A lone tyrosine sits in a loop between two helical stretches of the target, a universal stress protein from Achromobacter. Around it, charged and nonpolar side chains lie close together.

The target sequence is: MSLYRRILIPIDGSQTAELGLDEAMRLAVCNGARIRLICVVGELPLSSRIGADCYSPKEVRMLSRELGVQVLRNAARRVRARCIPVDSALFEAGEQSFEERVAQEADAWGADLIVMGARGGGRL

The binder, a nanobody of 113 residues, starts as: DVQLQASGGGSVQAGGSLRLSCVASQNLSDFYIVGWYRQVPGSQRERVALIVGRLILYAGSVEGRFTISRDNAKNSIYLQMNNLKPEDSAVYYCRAQGGGDYWGQGTQVTVSS

In silico complex, binder last:
Amino acid sequence: MSLYRRILIPIDGSQTAELGLDEAMRLAVCNGARIRLICVVGELPLSSRIGADCYSPKEVRMLSRELGVQVLRNAARRVRARCIPVDSALFEAGEQSFEERVAQEADAWGADLIVMGARGGGRL
Amino acid sequence: DVQLQASGGGSVQAGGSLRLSCVASQNLSDFYIVGWYRQVPGSQRERVALIVGRLILYAGSVEGRFTISRDNAKNSIYLQMNNLKPEDSAVYYCRAQGGGDYWGQGTQVTVSS
């Protein structure tokens, strides 16, 4: 019997989020679970540093979106290397809070565990 | 921690070319943002070129003359600088950003008239 079968992981490219991903992968192997990775653009720690370099708002959005794509791609590669079923989704920053977005995705996807790290602009 | 070793600077006449190299001590593929910056004494460091995934951005003053690239197999970041001008003279620093934020120690580029 496994306790968790569907693990949702918000990631942001921070060291804390990567440690959380490592723990989630350990649990997924033990439980035969699958992982869903999500990334909310605009909540990434690196995105605020991009803005501090005096880019235009349009450039900041483009760079932040591409950063989110790369963060998800790298994380998914690590999960697949452990032979764990994985999918991913990228969300734009909107009017919902980060916590509301994560809760909504957990419900819609049917997650039975959320693994989160406190990072950047996002606290869990 | 990650160490970045920048090299390839030197003195050239205006119109010349140089290729800067930056070698990372660890797997470069772990870094989502890589780039080159430069600094003239008394000024703040300025962005020269940046790679984020498929996006490449250049400072307007170097667009069309400089080309940034990365080679993850060699853990290296490059800056090809063509048609150099005296105003390109500076210390050039590579930077890699991911789980951490790391800078090279710099390499001097001097362009004479």

All structures and binding effects here are computed, not measured, and may be mistaken. Residues are numbered sequentially along each chain, not by an antibody scheme. The starting design is the first running best. It has no reliable placement on the target, so its contacts are unknown.

The first design makes the swap Y32R in the binder's first binding loop, CDR1, where Tyr32 has no established partner. With arginine in place, the binder is predicted to bind worse. Its placement stays uncertain, so no contact explains the cost of trading a ring for a charge.

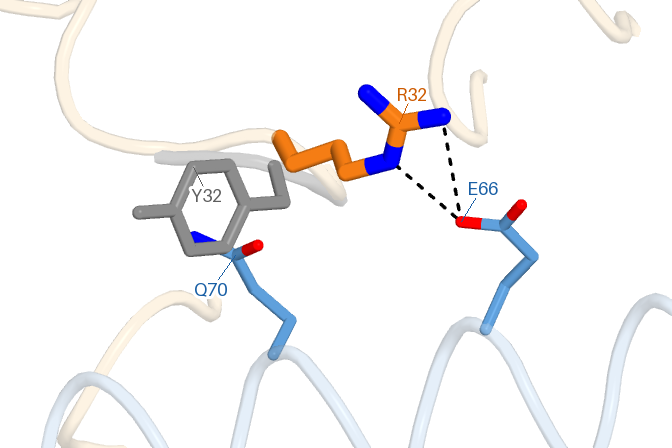
Y32R is shown near target Glu66 and Gln70, with the old binder laid onto the new pose, the old side chain gray, the new one orange and target residues blue. These views use one predicted model apiece and draw its polar contacts as dashes; a bond that most other predictions lack is treated as absent in the text.

Y32N replaces the same tyrosine with a small, neutral amide. Compared with the running best, it produces looser predicted binding, again without a dependable pose. Since both replacements lose, the ring may be useful in this background.

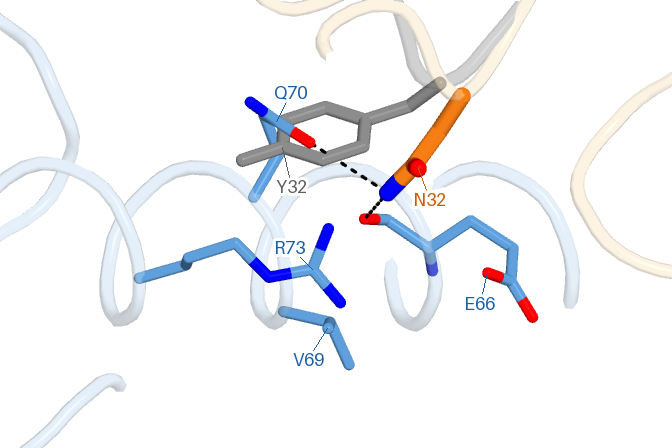
Y32N is shown near target Glu66, Val69, Gln70 and Arg73, with the old binder laid onto the new pose.

V52I+L55P alters two nonpolar residues of the binder's CDR2 whose partners are unknown. The computed effect on binding is unfavorable, and no clear pose emerges. Isoleucine adds bulk and proline restricts the backbone, so either could disturb the loop.

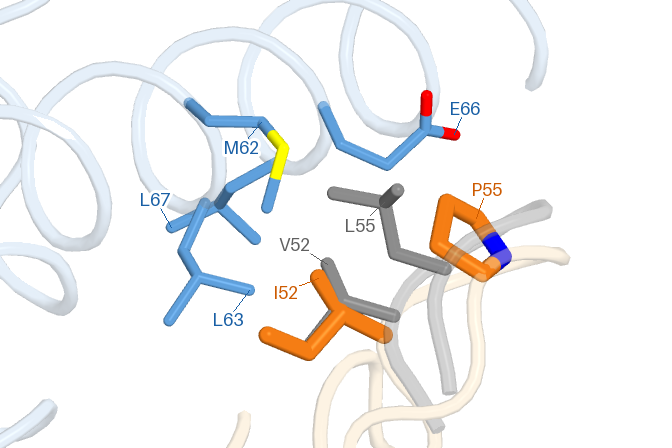
V52I+L55P is shown with target Met62, Leu63, Glu66 and Leu67.

L57R puts a positive charge in place of binder Leu57, another CDR2 residue without assigned contacts. If it is introduced, binding is expected to weaken. The position may prefer a nonpolar side chain, but the complex is too uncertain to show why.

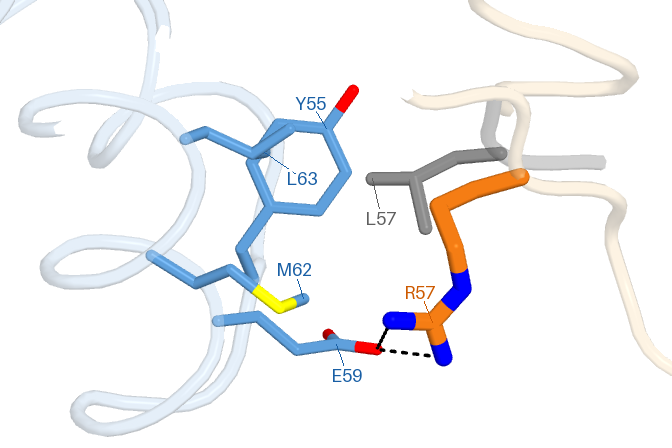
L57R is shown with target Tyr55, Glu59, Met62 and Leu63.

G53A adds a methyl group to binder Gly53, whose surroundings are likewise unsettled. Predicted binding deteriorates, and the pose remains doubtful. Glycine allows backbone angles that other residues resist, and CDR2 may need that freedom.

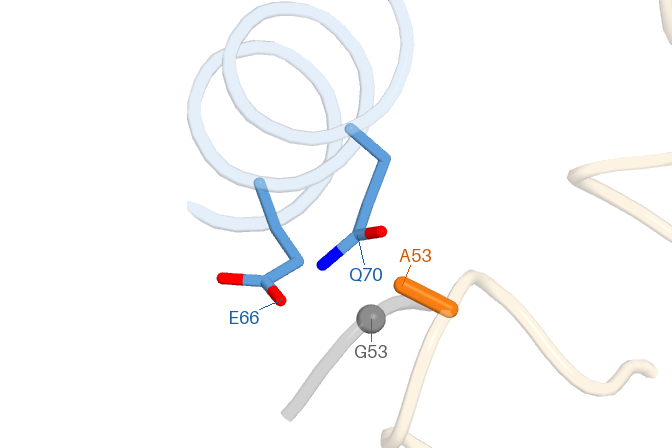
G53A is shown with target Glu66 and Gln70.

Y32H+G99N gives the binder a smaller, more polar ring in CDR1 and an amide in CDR3, at positions with no known partners. With both in place, the modelled binder binds worse. It still finds no definite position, and the two effects cannot be separated.

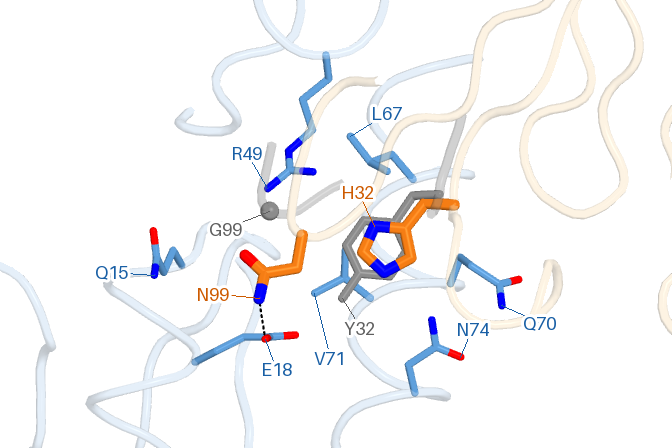
Y32H+G99N is shown with target residues including Arg49, Leu67, Gln70 and Val71.

V52F+R54K enlarges binder Val52 and keeps the positive charge of Arg54, neither of which has defined contacts. Against the running best, the pair produces looser predicted binding. The ring may crowd CDR2, though there is no trustworthy pose to confirm it.

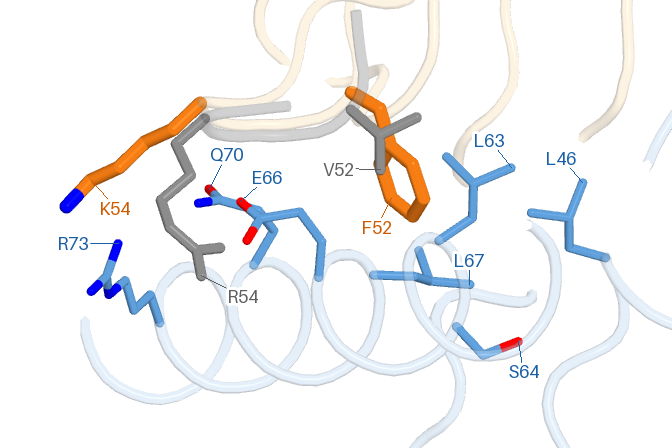
V52F+R54K is shown with target residues including Leu63, Glu66, Leu67 and Gln70.

G53K+Q97E places charges at binder Gly53 in CDR2 and Gln97 in CDR3, both without known partners. The computed effect is unfavorable, and the placement is unresolved. That fits a need for glycine at position 53, although the glutamate could also be responsible.

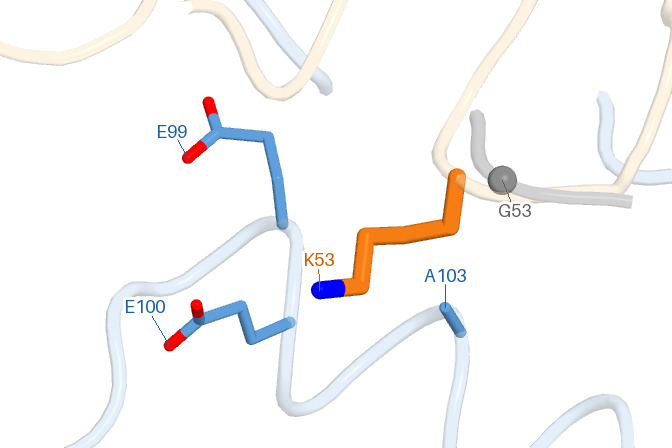
G53K is shown near target Glu99, Glu100 and Ala103, with the old binder laid onto the new pose.

R54S exchanges the binder's long, charged Arg54, still without assigned contacts, for a short hydroxyl side chain. If this swap is made, binding is expected to improve. The binder now takes a credible pose, in which Ser54 hydrogen-bonds to target Glu66 through both backbone and side chain. Arginine might seem the natural partner for glutamate, but serine probably lets the loop come close enough for its backbone to take part. This design becomes the running best.

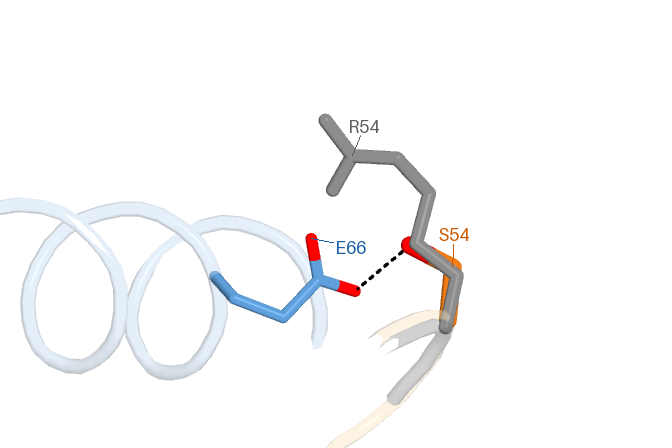
R54S is shown with target Glu66.

G53F+L55F puts rings on both sides of that serine. Binder Gly53 grazes target Glu66 and Gln70, while Leu55 rests against target Met62, Leu63 and Glu66. Predicted binding deteriorates sharply, and the defined pose is lost. A loop lying so close to the helix probably lacks room for one or both rings.

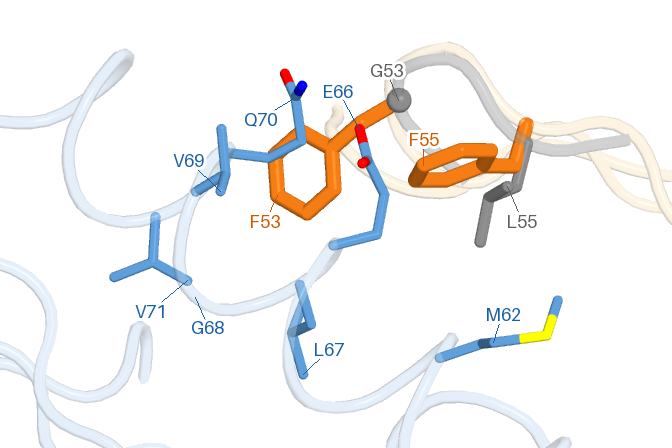
G53F+L55F is laid onto the earlier design's pose, near target residues including Met62, Glu66, Leu67 and Gln70.

V52P changes a binder valine that lies against target Leu63 and Glu66. With proline in place, the binder is predicted to bind far worse. It can no longer be placed reliably, perhaps because proline removes a backbone hydrogen-bond donor and distorts the approach to Ser54.

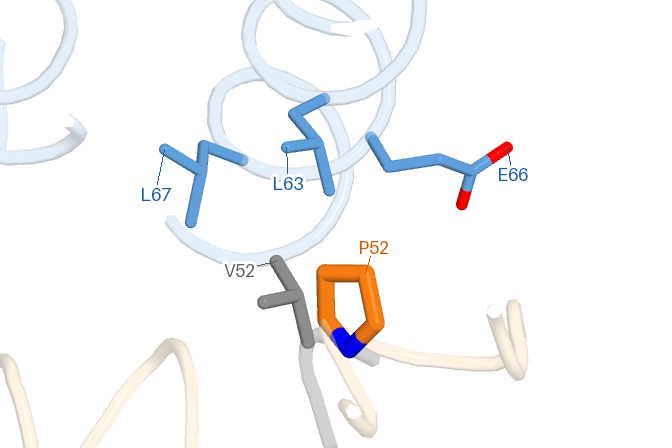
V52P is shown with target Leu63, Glu66 and Leu67.

Q97Y replaces binder Gln97, which hydrogen-bonds to the backbone of target Arg49. Compared with the running best, it produces tighter predicted binding. Tyr97 lies against target Leu46 and Arg49, and the surface its ring buries probably outweighs the lost bond. The swap is carried forward with R54S.

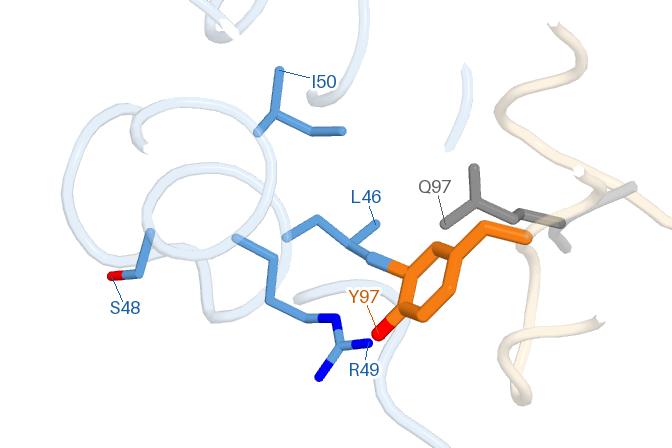
Q97Y is shown with target Leu46, Ser48, Arg49 and Ile50.

V34M lengthens binder Val34, a CDR1 residue with no lasting target contact. Its computed effect is unfavorable. Met34 makes no steady contact either, although binder Ile33 gains packing with target Arg49, Tyr37 a hydrogen bond to the backbone of target Ile50, and Arg47 a salt bridge with target Asp53. These gains do not explain the loss, and the swap is set aside.

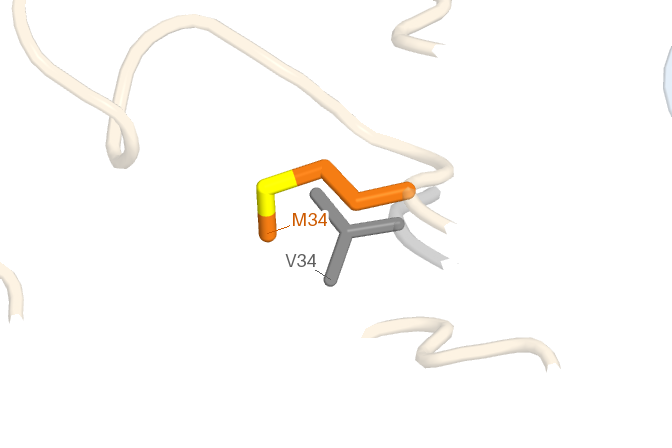
V34M is shown with no target residue close enough to draw.

I56T+A59L changes two binder CDR2 residues, neither in steady contact with the target. If both are introduced, binding is expected to improve. Leu59 reaches target Tyr55, the loop tyrosine, while Thr56 stays out of contact. Binder Tyr97 also trades its packing against target Arg49 for a hydrogen bond to target Asp53. Leucine covering an aromatic ring is a plausible source of the gain, but neither swap is tested alone. Both join the running best.

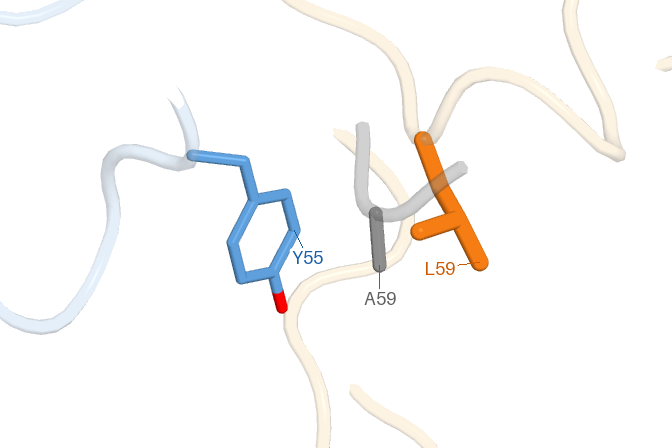
A59L is shown with target Tyr55.

I33Y+S54A enlarges binder Ile33, which brushes target Ile50 and Leu63, and removes the hydroxyl of Ser54, whose backbone bonds to target Glu66. Modelled binding deteriorates greatly. The pose shifts, leaving Tyr33 only skimming target Leu67 and Ala54 only skimming Glu66. Binder Tyr32 picks up target Gly13 and Glu18, and Val52 meets target Leu67, but framework residues Tyr37 and Arg47 lose their hydrogen bonds to target Asp53. The new contacts apparently cannot replace the polar anchors, whichever swap dislodges them.

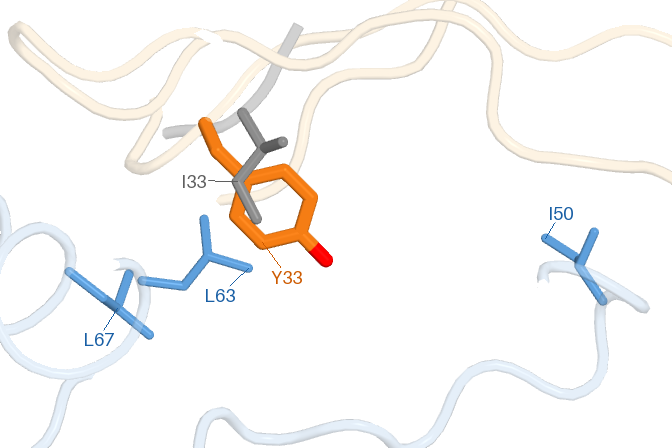
I33Y is shown with target Ile50, Leu63 and Leu67.

F31L+V34M+G100D changes the binder's CDR1 and CDR3 at positions without persistent target contacts. With all three in place, the binder is predicted to bind better. Leu31 settles against target Gln70 and Val71, while binder Tyr32 leaves those residues and Leu67. Binder Ile33 gains packing with target Leu63 and Leu67, as does Tyr97 with target Asp53. Met34 and Asp100 make no steady contact. CDR1 may fit the helix better in this arrangement, but no single swap can take the credit. All three are kept, including the methionine that was unfavorable alone.

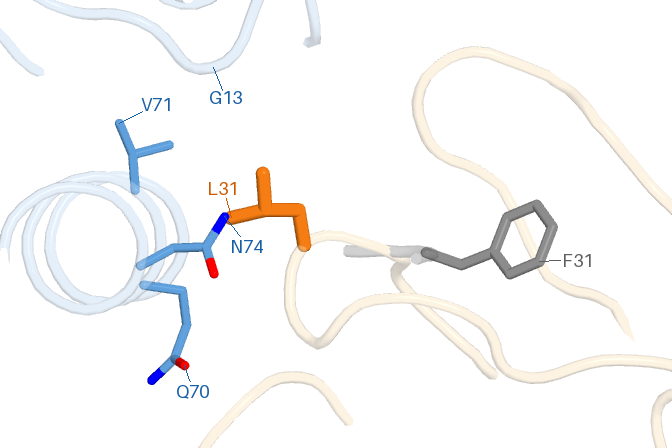
F31L is shown near target Gly13, Gln70, Val71 and Asn74, with the old binder laid onto the new pose.

L59F puts a ring where binder Leu59 meets target Tyr55. Compared with the running best, it produces looser predicted binding. Phe59 does not stack on the tyrosine and only grazes target Glu59. Binder Leu50 and Leu57 gain packing with target Tyr55 and Met62 respectively, but Ile33 loses its packing on the helix, and the bond from binder Arg47 moves from the backbone of target Asp53 to that of Cys54. The rigid ring probably fits this spot less well, so leucine stays.

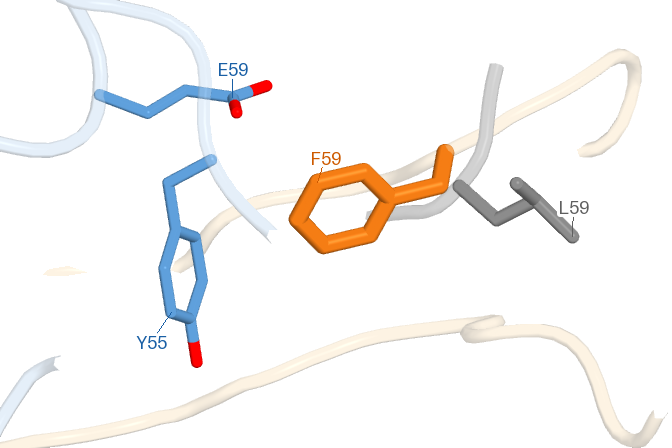
L59F is shown with target Tyr55 and Glu59.

G98S adds a small side chain to binder Gly98, whose backbone hydrogen-bonds to target Arg49. The computed effect is about neutral. Ser98 keeps that bond, binder Gly99 gains a backbone bond to the same arginine, and Leu57 meets target Met62. A contact made through the backbone plausibly tolerates either small residue. The running best keeps glycine.

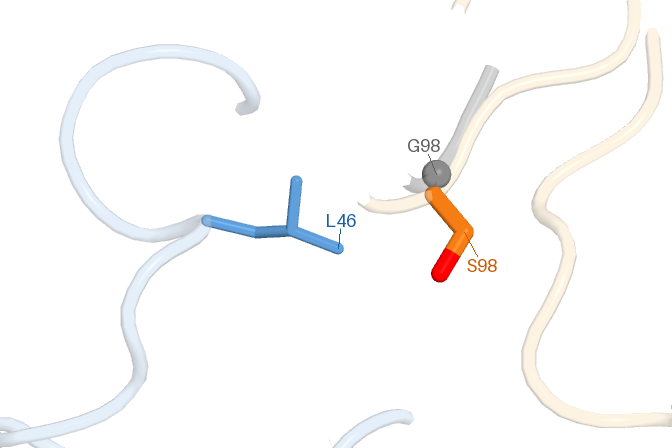
G98S is shown with target Leu46.

L55V+L57G trims two binder leucines, Leu55 lying against target Met62, Leu63 and Glu66, and Leu57 against target Glu59. If both are shortened, binding is expected to weaken greatly. Val55 keeps the same partners, but Gly57 hardly reaches Glu59. In CDR1, Tyr32 returns to the helix, while Leu31 loses target Gln70 and Val71 and Ile33 loses target Leu63. Less nonpolar bulk in CDR2 may unsettle the fit along the whole helix, though each swap's share is unknown.

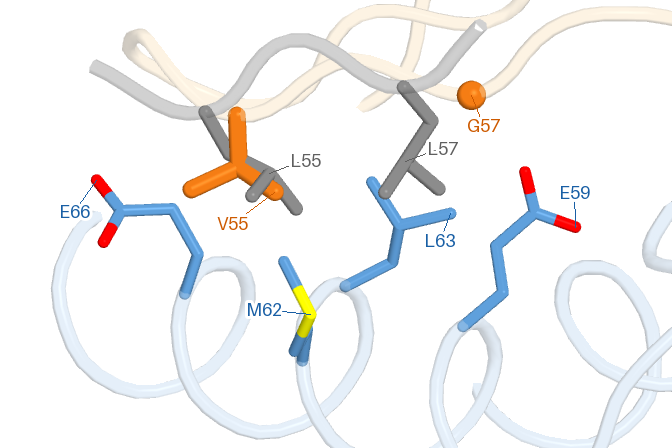
L55V+L57G is shown with target Glu59, Met62, Leu63 and Glu66.

The best design overall carries F31L+V34M+R54S+I56T+A59L+Q97Y+G100D. It is predicted to bind far better than the start, and its interface is modelled with confidence.

Its sequence is: DVQLQASGGGSVQAGGSLRLSCVASQNLSDLYIMGWYRQVPGSQRERVALIVGSLTLYLGSVEGRFTISRDNAKNSIYLQMNNLKPEDSAVYYCRAYGGDDYWGQGTQVTVSS

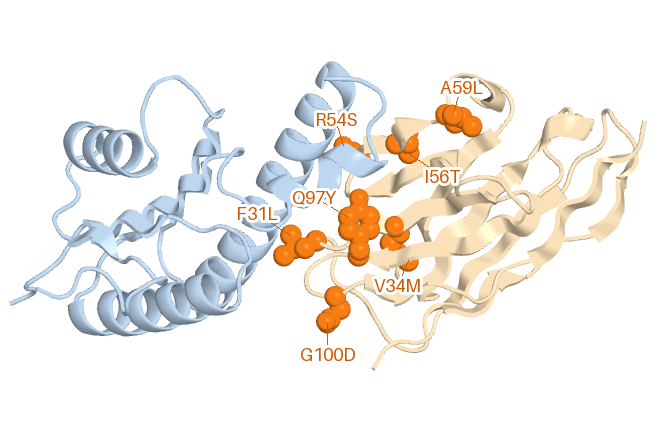
The whole final complex is shown with the target pale blue, the binder pale orange and the side chains that differ from the start as orange spheres.

Against this target, the predictions favor a binder that combines aliphatic packing with well-placed polar anchors. Along the target helix from Glu59 to Val71, they favor a short hydrogen-bonding residue at binder position 54, where serine holds target Glu66. Around it, binder Leu31, Ile33, Val52, Leu55 and Leu57 supply medium-sized nonpolar side chains, and position 53 is best left as glycine. At target Tyr55, they favor leucine over phenylalanine at binder position 59.

The rest of the modelled interface is more polar. Target Asp53 takes hydrogen bonds and ring packing from binder Tyr37 and Tyr97, and a salt bridge from Arg95. Target Arg49 pairs with binder Asp101 and the backbone of Gly98, although it also lies near the like charge of Arg95. The binder's framework Arg47 links target Asp53, Tyr55 and Glu59.

The predictions disfavor proline at binder position 52 and, in the starting background, arginine at 54 or 57 and the replacement of Tyr32 by arginine or asparagine. On the less direct evidence of combined swaps, they also warn against aromatic bulk at 33, 52, 53 or 55, against removing the Ser54 hydroxyl, and against shortening Leu55 and Leu57 together.